Designing a minibinder against a MoaD-related domain from Chloroflexota

The target was the molybdopterin cofactor biosynthesis MoaD-related C-terminal domain-containing protein from Chloroflexota, or possibly one domain of it: MDADRTSVRLSLRGIGAWLVTAYLTELGGQEMEPGLVVGDGWQARVAAGEPVNIGAIRLGVTGVEFSGPAAAIAAARAAFEKKALRAGG

The starting design was a 93-residue minibinder: SRLRRELLAAFASNESHALDVIEIYRRKKRAFRENSSPAVLREERATKETLEDFYDTMRRIREVLKSEGLLPDRDLREMKAFLDEQERVIREI

This is the structural model for those sequences.
């Protein structure tokens, strides 16, 4: 079981760390300290990344790193992406 | 164009997230026993700031789409109507 632990990193354009943490909390996570959310079988580290530009528009970026057993983080990631990547991407 | 496509995707994403923030806030507020506790006030402030950021981003995207001639007036008016509604919601918080 522990031999298949892994991590997955995501970068989210246009949503800040507060909302990302709120989405992770809705999945059953609990913020244990700033930028660390722990759920059943997974943890997620949330941090600001470098902004990106679309033409003249500057968007913030939030990074999320899920860690845990591969099956647990696959499920948590899938549920998180439904919340975070809904409209147009 | 790629610019038009990416700006429309960003607008739609902000639109969807803004609606989620409102719904998340409403759920949290219903769970509080007191309407003016420090926790409630922190949630109101965080919600308002988050919605203001989405509003400002969407407004700027619309301005670019308009100034670059990338959307018809009808679509720009629909975006404005959504922005006006968001401004009213933010004011109520």
């Amino acid at each position: 079981m522990d031999a298949d632990r892994t991590s997955v990193r995501l970068s989210l354009r246009g949503i800040g760390a507060w909302l990302v943490t709120a989405y992770l909390t809705e999945l059953g996570g609990q913020e244990m300290e700033p930028g660390l959310v722990v759920g059943d079988g997974w943890q997620a580290r949330v941090a600001a990344g470098e902004p990106v530009n679309i033409g003249a528009i500057r968007l913030g970026v939030t990074g999320v790193e899920f860690s845990g057993p591969a099956a647990a983080i696959a499920a948590a990631r899938a549920a998180f992406e439904k919340k975070a990547l809904r409209a147009g991407g | 164009s790629r610019l038009r496509r990416e700006l429309l995707a960003a607008f739609a994403s902000n639109e969807s997230h803004a609606l989620d923030v409102i719904e998340i806030y409403r759920r949290k507020k219903r769970a509080f026993r007191e309407n003016s506790s420090p926790a409630v006030l922190r949630e109101e402030r965080a919600t308002k700031e988050t919605l203001e950021d989405f509003y400002d981003t969407m407004r700027r995207i619309r301005e670019v789409l308009k100034s670059e001639g990338l959307l018809p007036d009808r679509d720009l008016r629909e975006m404005k109507a959504f922005l006006d509604e968001q401004e009213r919601v933010i004011r109520e918080i």

The site combined the target's helical W18, L19, Y23, E26 and A84, strand residues I54 and I57, and loop residues I15 and R86. The binder's first helix ran from L3 and L7, beside target I54, through H17 and D20 at target Y23, to R27 at target E26. Its second helix touched target W18, I15, L19 and I57. All structures and binding effects here are model predictions, and experiments might show something different.

The first variant combined A9→V, A10→V and F54→A. Within the binder, these changes greatly decreased predicted affinity. Binder V10 rested against target L59 and V9 made no lasting contact, while A54 gave up the phenyl ring's packing on target I15 and L19. Binder H17 also lost its hydrogen bond to target Y23 and its packing on A84, suggesting a disturbance beyond the replaced residues.

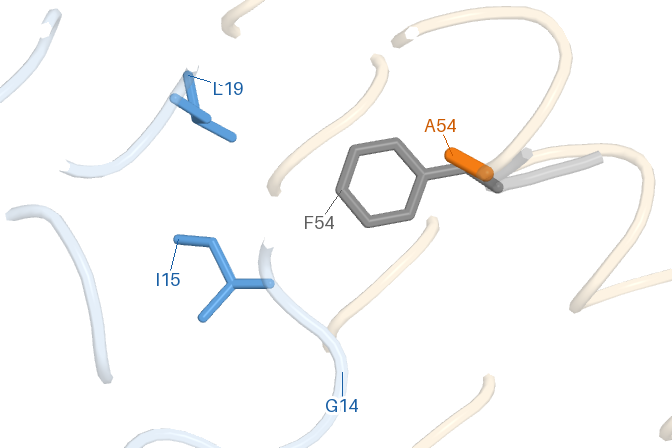
Binder F54→A is shown near target G14, I15 and L19, with the old side chain gray, the new one orange and the target blue. Each close-up shows one of several predicted models, with close polar atoms joined by dashes; some don't hold up in repeat predictions, and the text doesn't count them.

With A12→Y, S16→L and T50→Y in place, the target was predicted to be engaged worse than by the running best, still the starting design. Binder Y12 grazed target A87, L16 leaned on R86, and Y50 kept threonine's contact with W18. Binder V21 gained contact with that tryptophan, but A46 lost it and I24 left target E26. The added bulk may have shifted the helices.

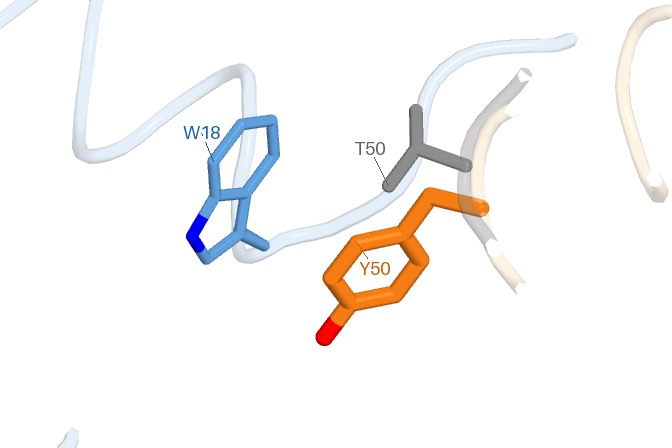
Binder T50→Y is shown with target W18.

For the R27→Q and F54→Y variant, predicted binding strength shrank sharply. Neutral Q27 lost the salt bridge to target E26. Binder Y54 still lay on target I15 and L19 and added a hydrogen bond to the G16 backbone, but binder H17 traded its contacts with target Y23 and A84 for a bond to the G14 backbone. New hydrogen bonds evidently did not guarantee a better fit.

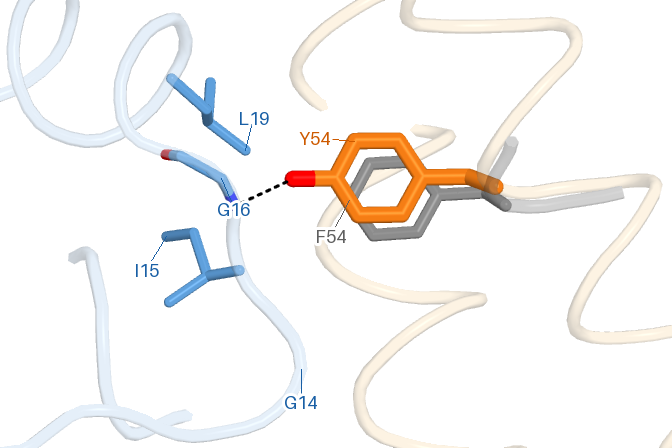
Binder F54→Y is shown with target G14, I15, G16 and L19.

The E6→L and H17→V replacements greatly decreased computed affinity, and the binder could no longer be placed reliably. Binder E6 had touched target I54. Binder H17 had nestled among target I15, L19, Y23 and A84, hydrogen bonding to Y23 and the A84 backbone. Valine's side chain cannot make such bonds, a plausible cause, although neither replacement was tested alone.

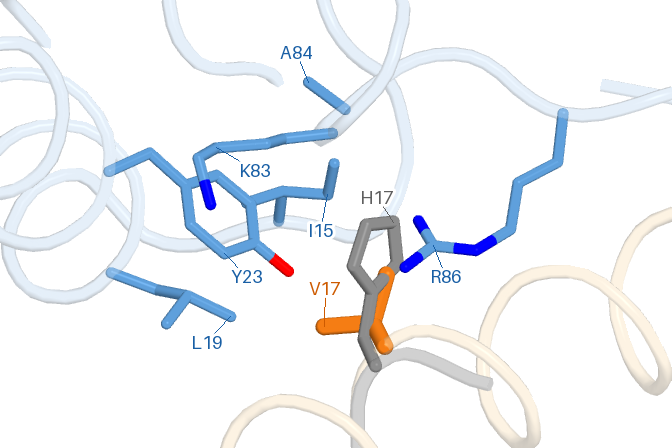
Binder H17→V is shown with target I15, L19, Y23, K83, A84 and R86.

With L3→K, T50→L and F54→A, modelled engagement was far worse than for the running best. Binder K3 lost leucine's contact with target I54, and A54 again left I15 and L19. Binder L50 stayed on target W18, but A46 came away, and H17 again lost its bond to target Y23 and its packing on A84.

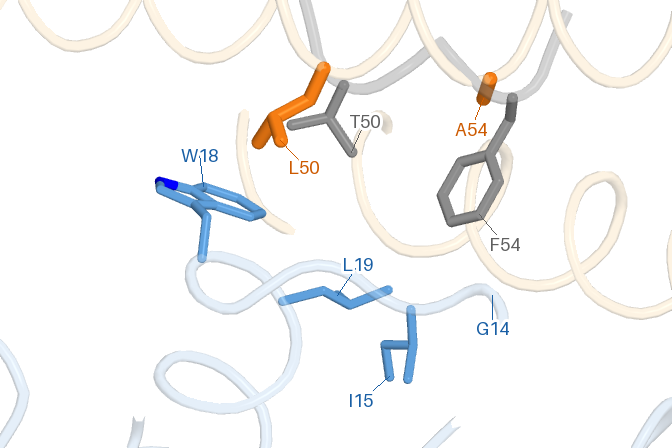
Binder F54→A and T50→L are shown with target G14, I15, W18 and L19.

For the D20→N, I24→L and F54→Y variant, expected binding strength fell steeply. Binder N20 preserved the hydrogen bond to target Y23 but, being uncharged, lost the salt bridge to R86. Binder L24 moved from target Y23 and E26 to W18, while Y54 stayed on I15 and L19. Either the missing charge or a hydroxyl in a greasy patch could have been costly.

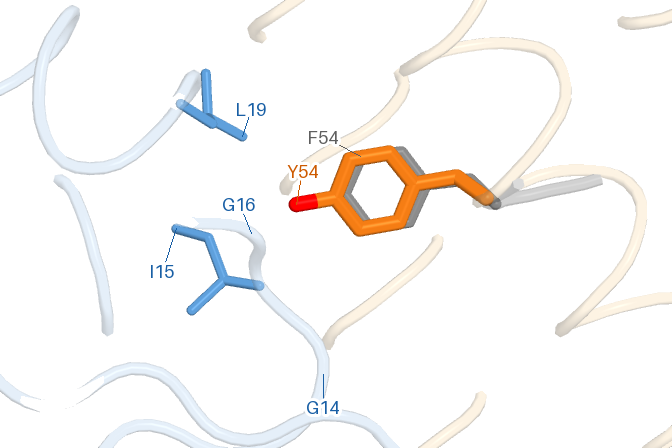
Binder F54→Y is shown beside target G14, I15, G16 and L19.

Within the binder, S16→A and T47→A increased predicted affinity. Serine had only brushed target R86, and threonine target W18, whereas the alanines settled against those residues. Binder E43 also gained a hydrogen bond to target W18. Alanine is small and favors helices, so it may have allowed a closer approach. Both replacements were carried forward in the new running best.

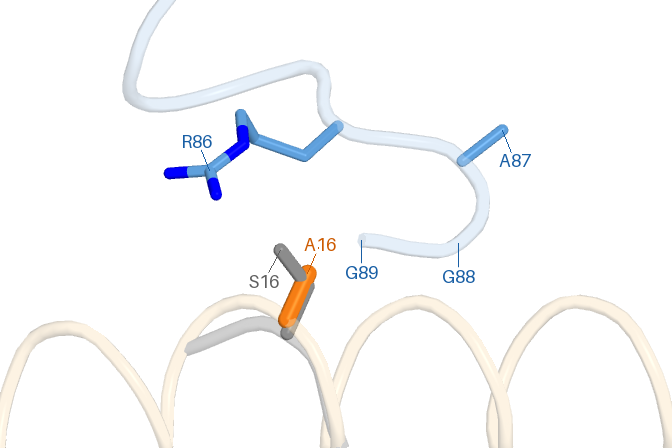
Binder S16→A is shown with target R86, A87, G88 and G89.

With L7→F and A46→Y in place, the target was predicted to be engaged worse than by the running best. Binder F7 still touched target I54 and I57, and Y46 still touched W18, but binder F54 lost target I15. The rings found no new partners and perhaps crowded positions that were already filled.

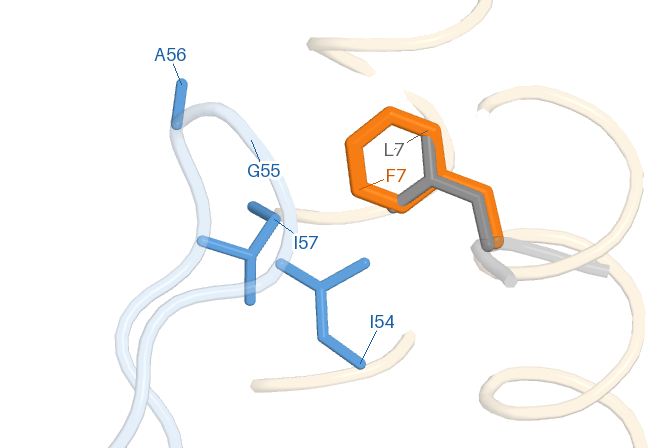
Binder L7→F is shown with target I54, G55, A56 and I57.

For the L3→N, E43→F and T57→Y variant, computed binding strength shrank. Binder N3 left target I54 and only skimmed G55, and F43 exchanged the hydrogen bond to target W18 for packing. Binder Y57 reached further than threonine, lying on target L59 and bonding to the G60 backbone, yet the combination came out behind.

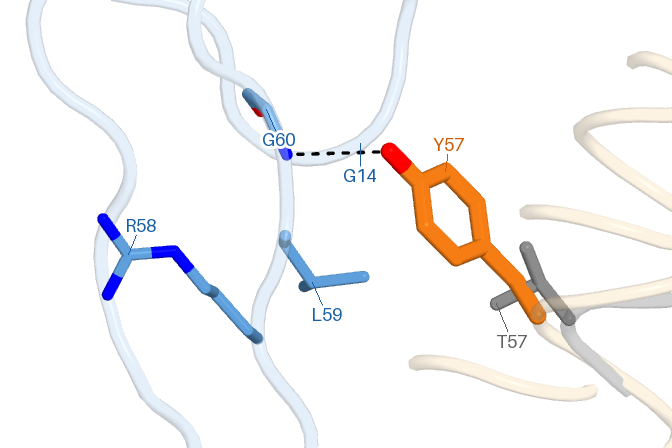
Binder T57→Y is shown with target G14, R58, L59 and G60.

The A47→V, F54→L and V64→I changes left predicted affinity about the same and were not kept. Binder V47 stayed on target W18, though E43 lost its bond there, and I64 touched target A56 as well as I57. Binder L54 left target I15 and L19 and merely grazed G14. Losing that packing was therefore tolerable here, perhaps because leucine retained enough hydrophobic bulk or I64 compensated.

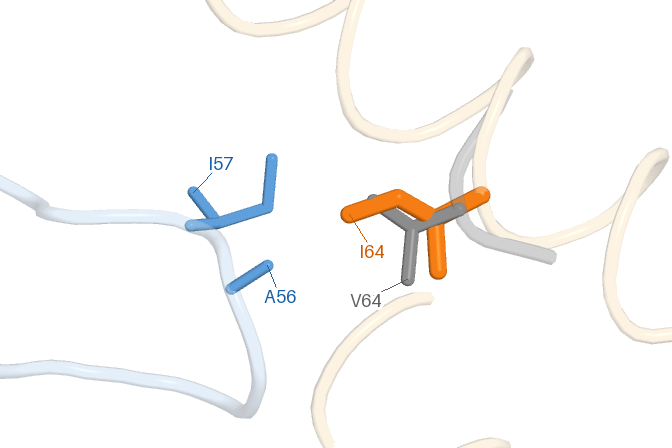
Binder V64→I is shown with target A56 and I57.

With E6→M and A47→F, modelled engagement was far worse than for the running best, where binder E6 formed a salt bridge with target R13. Methionine kept only the contact with target I54. Binder F47 still met target W18, but a ring may have been too large where alanine and valine had fitted. The two effects could not be separated.

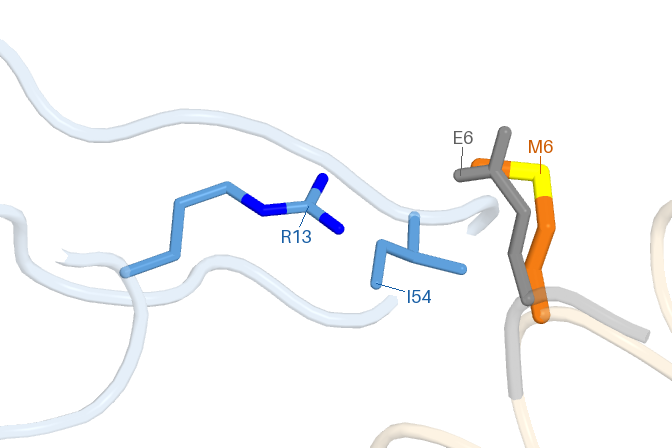
Binder E6→M is shown with target R13 and I54.

For the A12→M and I24→L variant, expected binding strength persisted, and the running best stood. Binder M12 made only glancing contact with target A87, and L24 lay on W18 as isoleucine did in the running best. This hinted that I24→L had not driven the earlier loss alongside D20→N and F54→Y.

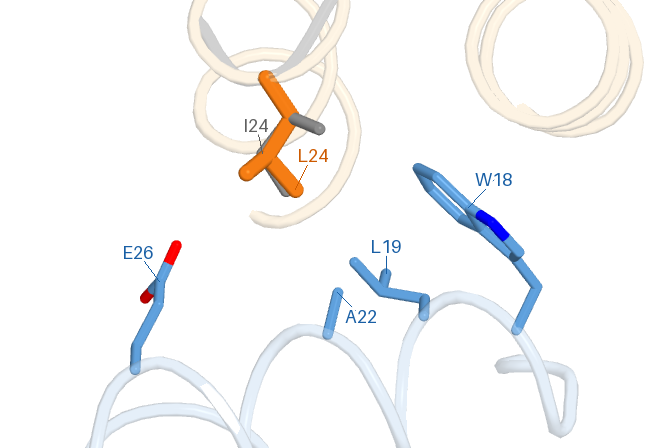
Binder I24→L is shown with target W18, L19, A22 and E26.

Within the binder, E43→K and A46→V greatly decreased predicted affinity. Binder K43 lost the hydrogen bond to target W18 and hardly touched it, while V46 kept alanine's contact. That bond had been lost before without a net penalty, so the reversed charge or valine's branching may have mattered more. The contacts did not settle it.

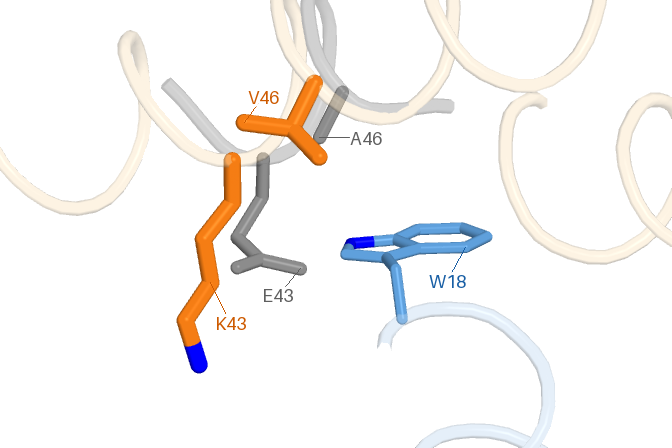
Binder A46→V and E43→K are shown with target W18.

With A16→E and I24→T in place, the target was predicted to be engaged far worse than by the running best. Binder E16 stayed against target R86 and added a backbone hydrogen bond, but no salt bridge. Binder T24 still touched target W18. On the second helix, however, E43 lost its bond to target W18 and F54 left I15 and L19, suggesting that these polar replacements altered how the binder sat.

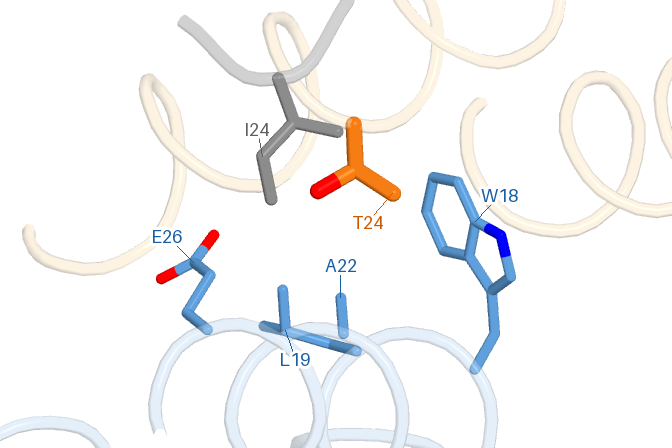
Binder I24→T is shown with target W18, L19, A22 and E26.

For the S13→W and F54→T variant, computed binding strength dropped sharply. Binder W13 spread across target R13, A87, G88 and G89, where serine had made only light contact nearby. Binder T54 lost target I15 and L19, A16 left R86, and H17 lost its bond to Y23 and its packing on A84. The tryptophan's broad contact apparently could not offset these losses.

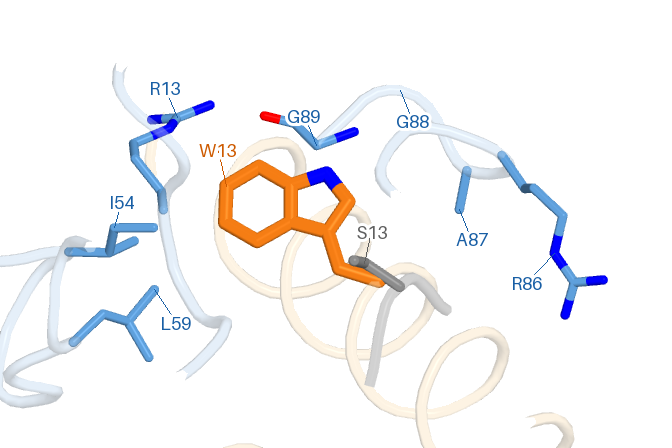
Binder S13→W is shown with target R13, I54, L59, R86, A87, G88 and G89.

The A10→V, E23→R and E43→Q changes increased predicted affinity. Binder V10 turned a faint contact with target L59 into hydrophobic packing, and Q43 kept the hydrogen bond to W18 without a charge. Binder R23 formed a salt bridge with target E26, where glutamate had made no lasting contact, despite lying near the positive target K83. All three were carried forward, with their individual shares unknown. A10→V had also appeared in the first variant, so that loss probably arose from its companions.

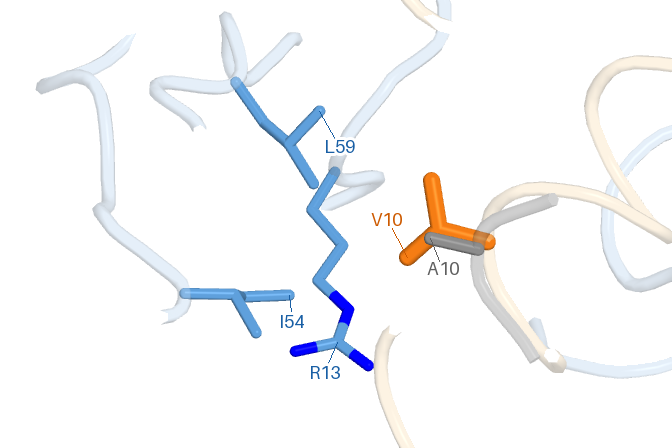
Binder A10→V is shown with target R13, I54 and L59.

With R23→K and Q43→N, modelled engagement was about as good as for the running best, which was retained. Binder K23 lost the salt bridge to target E26 but also escaped the proximity of K83. The shorter N43 rested on target W18 without a hydrogen bond, and binder I24 left target A22 and E26. None of these contacts seemed indispensable.

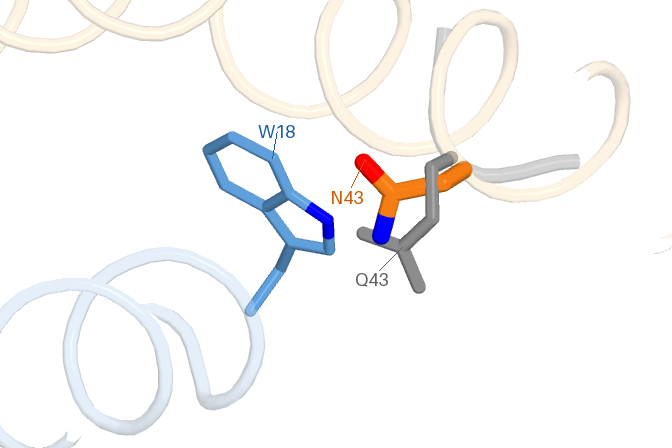
Binder Q43→N is shown with target W18.

For the A9→S and R60→K variant, predicted binding strength persisted, and neither replacement was kept. Binder S9 exchanged packing on target G88 for hydrogen bonding to the backbone of A87 and G88, while K60 skimmed target I57 as arginine had. Such bonds may gain little when they merely replace bonds to water.

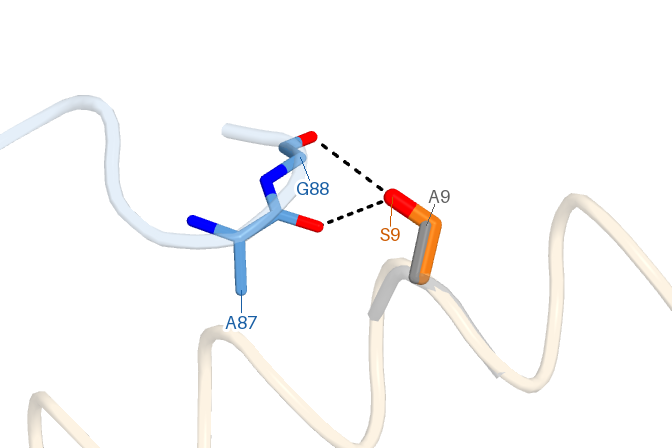
Binder A9→S is shown with target A87 and G88.

The best design overall carried A10→V, S16→A, E23→R, E43→Q and T47→A, and was predicted to bind better than the start, with a confidently modelled interface: SRLRRELLAVFASNEAHALDVIRIYRRKKRAFRENSSPAVLRQERAAKETLEDFYDTMRRIREVLKSEGLLPDRDLREMKAFLDEQERVIREI

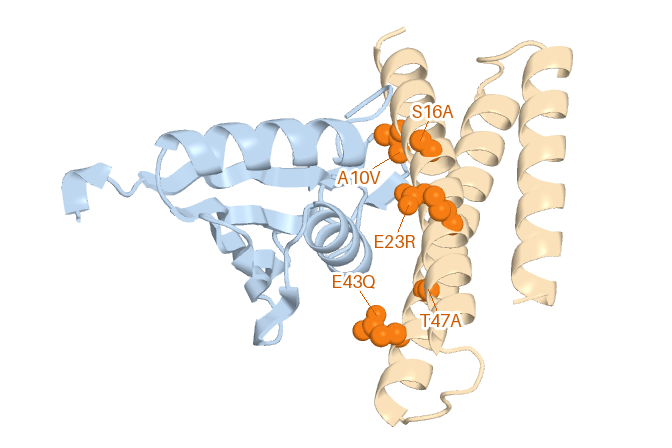
The final complex is shown with the target pale blue, the binder pale orange and the side chains that differ from the start as orange spheres.

Since replacements always came in groups, the lessons for single positions are inferences. The predictions favored a center built on binder H17, bonded to target Y23 and the A84 backbone, with D20 pairing with target R86 and F54 covering I15 and L19. Leucine was tolerated at binder position 54, but every variant with alanine, threonine or tyrosine there fared far worse. Toward the target's strands, they favored aliphatic binder residues: L3, L7, V10, I61 and V64 against target I54, I57 and L59.

The predictions also favored keeping the charge pairs of binder E6 with target R13 and binder R27 with target E26, whereas the pair made by binder R23 appeared optional. Binder position 24 suited isoleucine or leucine, and position 16 suited alanine. Around target W18, they favored compact side chains at binder 46, 47 and 50 and a neutral amide at 43. They argued against aromatic rings at those positions, against valine at 46 or lysine at 43, and against new contacts gained at the expense of those made by binder H17.